Biochemist: The target is a UPF0033 domain-containing protein from Streptobacillus, possibly just one domain of it, and the binder is a nanobody.

Target: MIEECFGEICPIPFLKFEKIFKEINTGENFTIIVDHSCAKVKIENFCKNKNIRFKIFEPINGIWEITVWK

Starting nanobody: QVQLQESGGGLVQAGDSLRLSCAASGRTISSLHVGWFRQAPGKEREFVAASSGYNYYADSVKGRFTISRNNAKNTVYLQMNSLKPEDTAVYYCVAQDASSGGPLSREENFDYWGQGTQVTVSS

How does the starting design sit?

Structural biologist: The structures and binding changes here all come from prediction, not from the lab. Numbering runs sequentially along each chain, without an antibody scheme. In the binder's CDR2, S52 and Y56 hydrogen-bond to target E65, and Y56 also lies against target P59, I60 and I63. Binder Y54 rests on target E4, F6 and I33 and hydrogen-bonds to E4. In CDR3, L104 contacts target F57 and P59, making a backbone hydrogen bond with P59. H33 in CDR1 meets target F57, and framework F47 meets target I60.

Biochemist: Will the target be bound less tightly after Y56I and G101F in the binder?

Structural biologist: Yes, far less tightly, the model predicts, and no reliable pose emerges. Isoleucine cannot supply Y56's ring or its hydrogen bond to target E65, while phenylalanine adds bulk where CDR3's G101 only grazed target F57. Either change could be responsible.

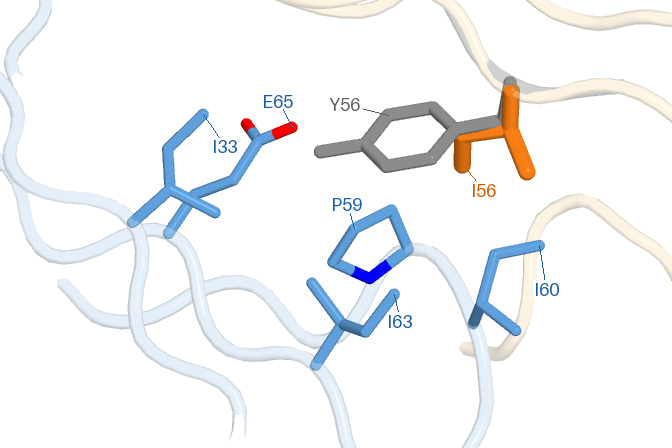
Y56I overlaid on the earlier pose near target P59, I60, I63 and E65, with the old side chain gray, the new one orange and target residues blue. Each close-up shows one of several predicted models, with close polar atoms joined by dashes; only those that persist from model to model count as bonds in the text.

Biochemist: After Y56T alone, how well does the nanobody bind?

Structural biologist: Probably much less well, again with no dependable pose. Threonine has a hydroxyl, but is presumably too short to reach target E65 while covering P59, I60 and I63.

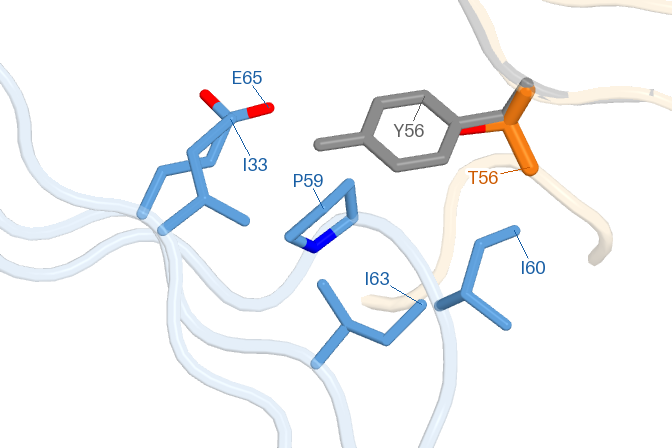
Y56T overlaid on the earlier pose, with target P59, I60, I63 and E65.

Biochemist: Does P103F in CDR3 disrupt association with the target?

Structural biologist: No, association is predicted to improve. Proline only brushed target E58 and P59, whereas phenylalanine settles against E58, I60 and N61. The larger ring likely buries more of this target loop. This variant becomes the incumbent, the best design so far.

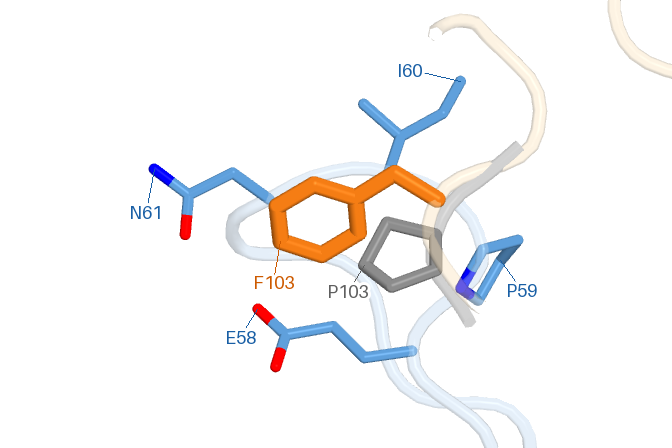
P103F beside target E58, P59, I60 and N61.

Biochemist: Will the target be held less tightly after Y56F with G101I?

Structural biologist: Yes, predicted binding falls sharply, and the pose is unresolved. Phenylalanine keeps the ring but lacks the hydroxyl for target E65. That loss may matter, but so may an isoleucine replacing the flexible glycine near target F57.

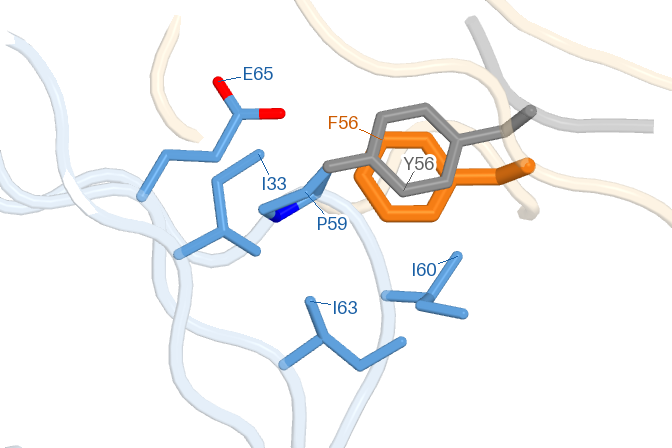
Y56F with target I33, P59, I60, I63 and E65.

Biochemist: How well does it bind after S52Y?

Structural biologist: Probably far less well, with no convincing placement. In the incumbent, serine sits against target F57 and hydrogen-bonds to E65. I suspect a tyrosine cannot fit that space.

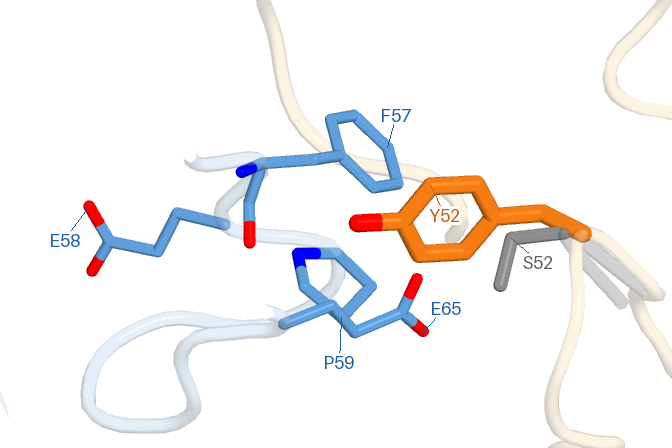
S52Y overlaid on the earlier pose, near target F57, P59 and E65.

Biochemist: Does G102F disrupt the association?

Structural biologist: Yes, in the prediction it weakens. Both glycine and phenylalanine merely skim target F57, so the contacts don't explain it. Perhaps CDR3 needs glycine's backbone freedom here.

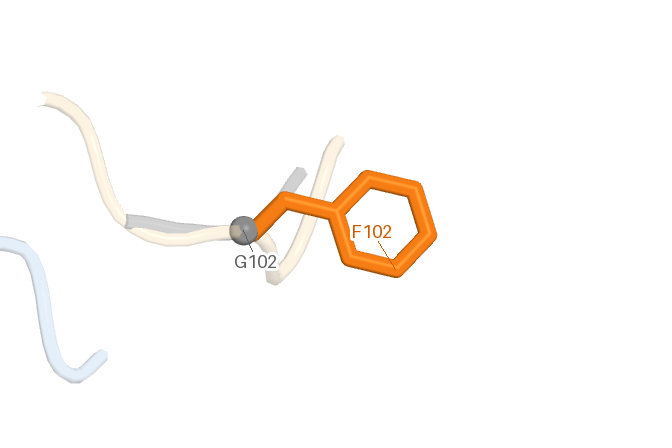
G102F, with no target residue close enough to be drawn.

Biochemist: Will binding be less tight after S52A?

Structural biologist: Yes, it is predicted to be weaker. Alanine still touches target F57 but cannot make the side-chain hydrogen bond to E65. The backbones of binder G53 and Y54 now bond to E65, and Y54 loses a contact with target I2. The new bonds apparently don't make up for the losses.

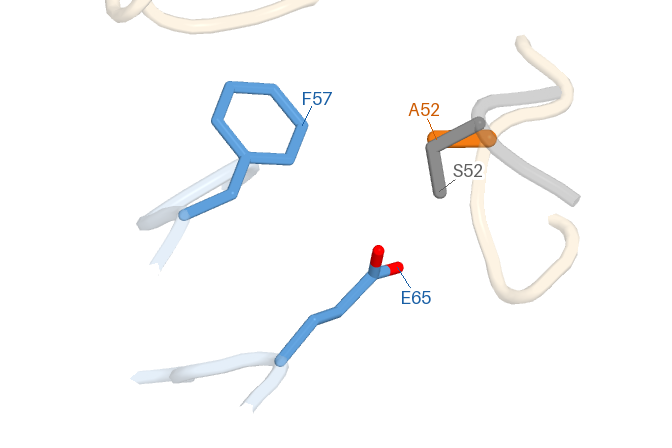
S52A with target F57 and E65.

Biochemist: And how well does it bind with S52I?

Structural biologist: Probably far less well, and the model finds no firm pose. Isoleucine removes the hydroxyl that bonded to target E65 and adds a branched group, which may crowd F57.

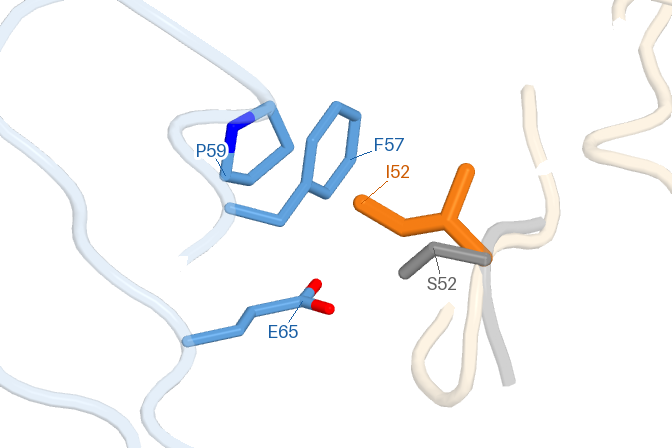
S52I overlaid on the earlier pose, near target F57, P59 and E65.

Biochemist: Do Y56F and G102L together disrupt association?

Structural biologist: Yes, severely in the prediction, leaving no trustworthy pose. The hydroxyl that reached target E65 is gone again, which is suggestive. But the glycine skimming target F57 is also replaced, and G102F alone was unfavorable, so I can't separate the two changes.

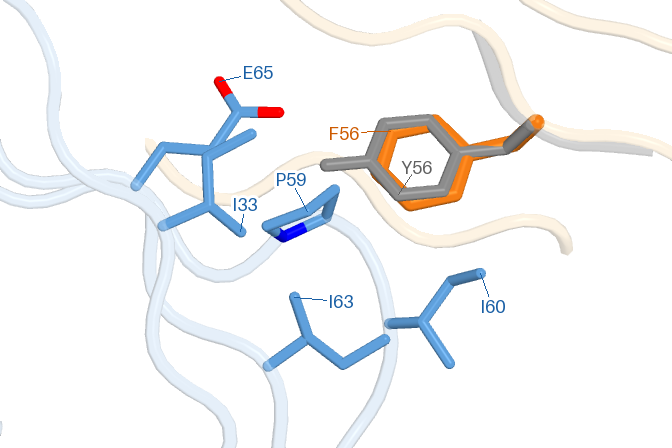
Y56F overlaid on the earlier pose, with target P59, I60, I63 and E65.

Biochemist: Will the target be bound less tightly after G53A in CDR2?

Structural biologist: No, more tightly, according to the model. Glycine had only a glancing contact with target I2, while alanine's backbone hydrogen-bonds to E65. Binder Y54 gives up its I2 contact and its hydrogen bond to target E4. The methyl group may steady the loop in a shape that suits E65. The new incumbent carries P103F and G53A.

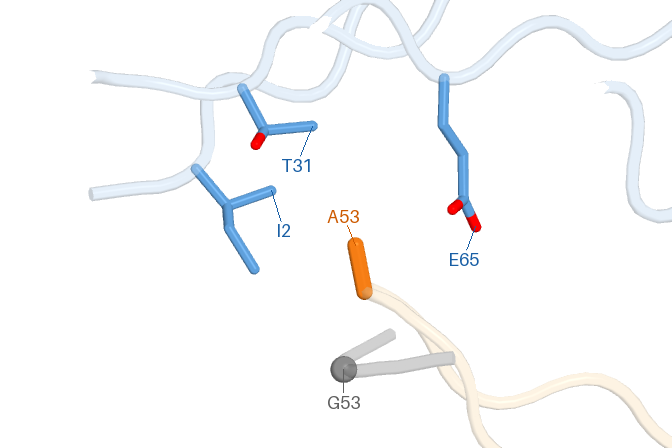
G53A with target I2, T31 and E65.

Biochemist: After F103K, how well does it bind?

Structural biologist: Probably about as well as before. Lysine forms a salt bridge with target E58, hydrogen-bonds to N61 and trades the I60 contact for P59, while binder S52 loses touch with target F57. Polar gains seem to balance lost packing. The incumbent keeps F103.

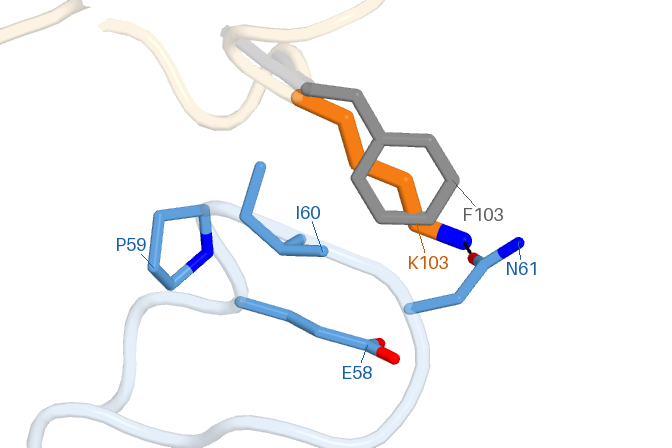
F103K beside target E58, P59, I60 and N61.

Biochemist: Do Y54W and L104F together disrupt association?

Structural biologist: No, they are predicted to promote it. Tryptophan covers the same target residues as tyrosine: E4, F6 and I33. Phenylalanine keeps leucine's contacts with target F57 and P59, including the backbone bond. Larger aromatic surfaces may fill these patches better, though neither change can be credited separately. Both join the incumbent.

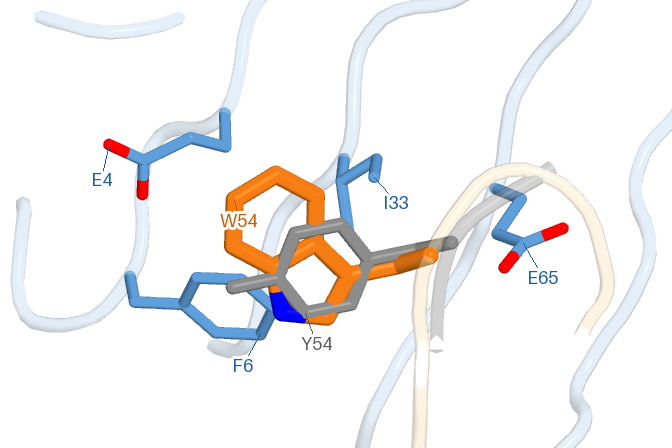
Y54W with target E4, F6, I33 and E65.

Biochemist: Will binding be less tight after S100T in CDR3?

Structural biologist: No, predicted binding is about equal. Neither residue makes lasting contact with the target, so the extra methyl probably has little to act on. The incumbent stands.

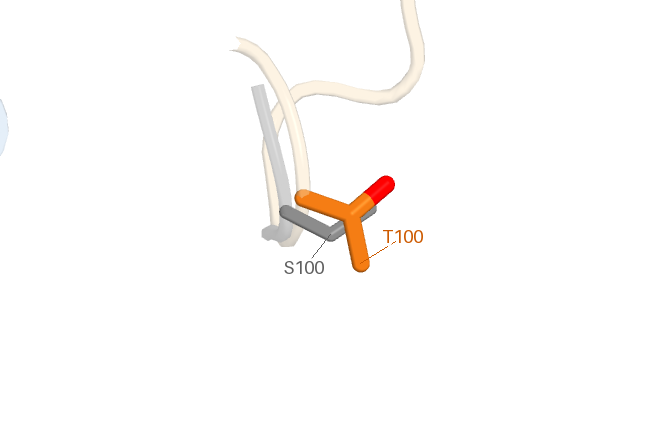
S100T, with no target residue near enough to be shown.

Biochemist: How well does it bind after S52T?

Structural biologist: Probably far less well. Threonine keeps the hydrogen bond to target E65 but loses the F57 contact. Binder A53 also loses its backbone bond to E65, although binder A98 gains one to target K55. Alongside the alanine, isoleucine and tyrosine results, this suggests the site needs both a hydroxyl and very little bulk.

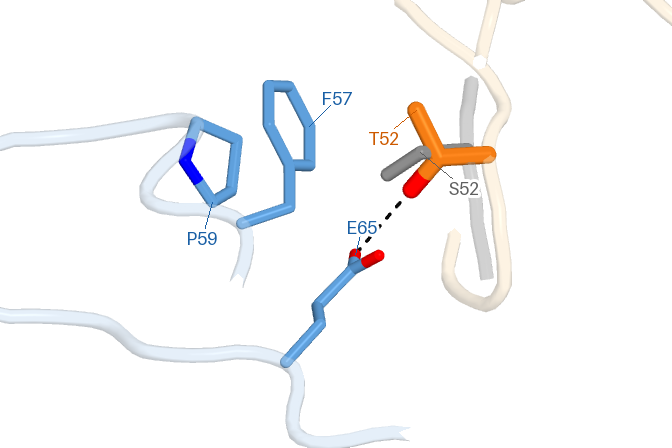
S52T with target F57, P59 and E65.

Biochemist: Does G101E disrupt association?

Structural biologist: No, the model leaves it essentially unaffected. Glutamate, like glycine, hardly meets target F57. Binder A53's backbone bond to target E65 disappears without evident cost, so that bond may not be the whole explanation for G53A. The incumbent keeps its glycine.

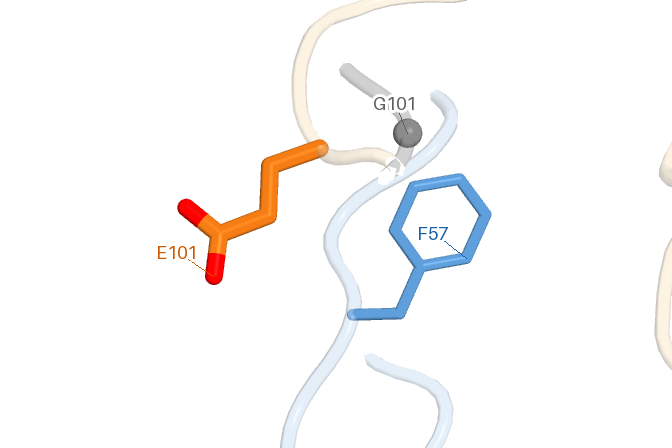
G101E near target F57.

Biochemist: Will the target be held less tightly after Q96M in CDR3?

Structural biologist: No, about as tightly in the prediction. Glutamine only grazed target F57 and methionine makes no consistent contact, so little seems to be at stake. The change is not kept.

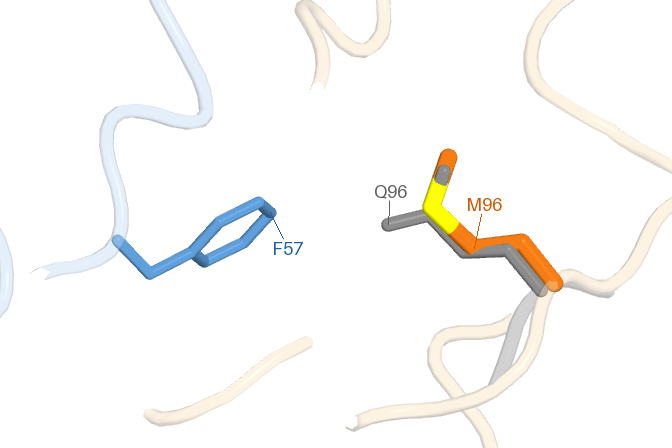
Q96M near target F57.

Biochemist: Which design is best overall?

Structural biologist: The one carrying G53A, Y54W, P103F and L104F. It is predicted to bind far better than the start, with a confidently modelled interface.

Final nanobody: QVQLQESGGGLVQAGDSLRLSCAASGRTISSLHVGWFRQAPGKEREFVAASSAWNYYADSVKGRFTISRNNAKNTVYLQMNSLKPEDTAVYYCVAQDASSGGFFSREENFDYWGQGTQVTVSS

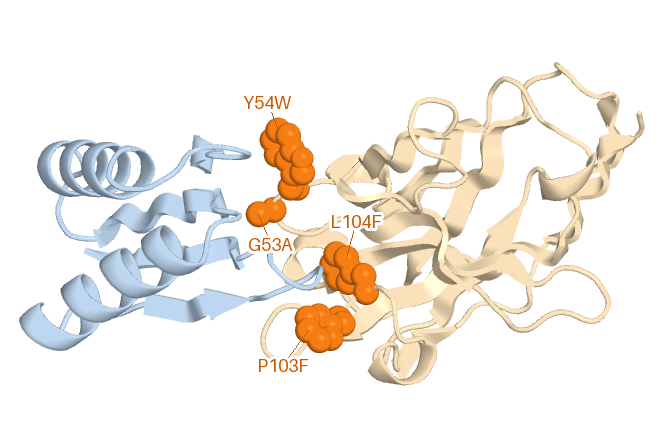
The whole final complex, with the target pale blue, the binder pale orange and side chains that differ from the start as orange spheres.

Biochemist: What does this target want from a binder?

Structural biologist: The predictions favor hydrogen bonds to target E65, surrounded by aromatic packing. Binder S52 supplies a small hydroxyl beside target F57, Y56 supplies another while covering P59, I60 and I63, and A53 offers its backbone. As a pair, W54 on target E4, F6 and I33 and F104 on F57 and P59 are favored, with H33 also against F57. Position 103 suits a large side chain along target E58 to N61, with phenylalanine and lysine about equal.

The changes tried at 96 and 100, and glutamate at 101, make little predicted difference. The predictions argue against replacing Y56, putting a bulky residue at 102, or changing S52, even to threonine.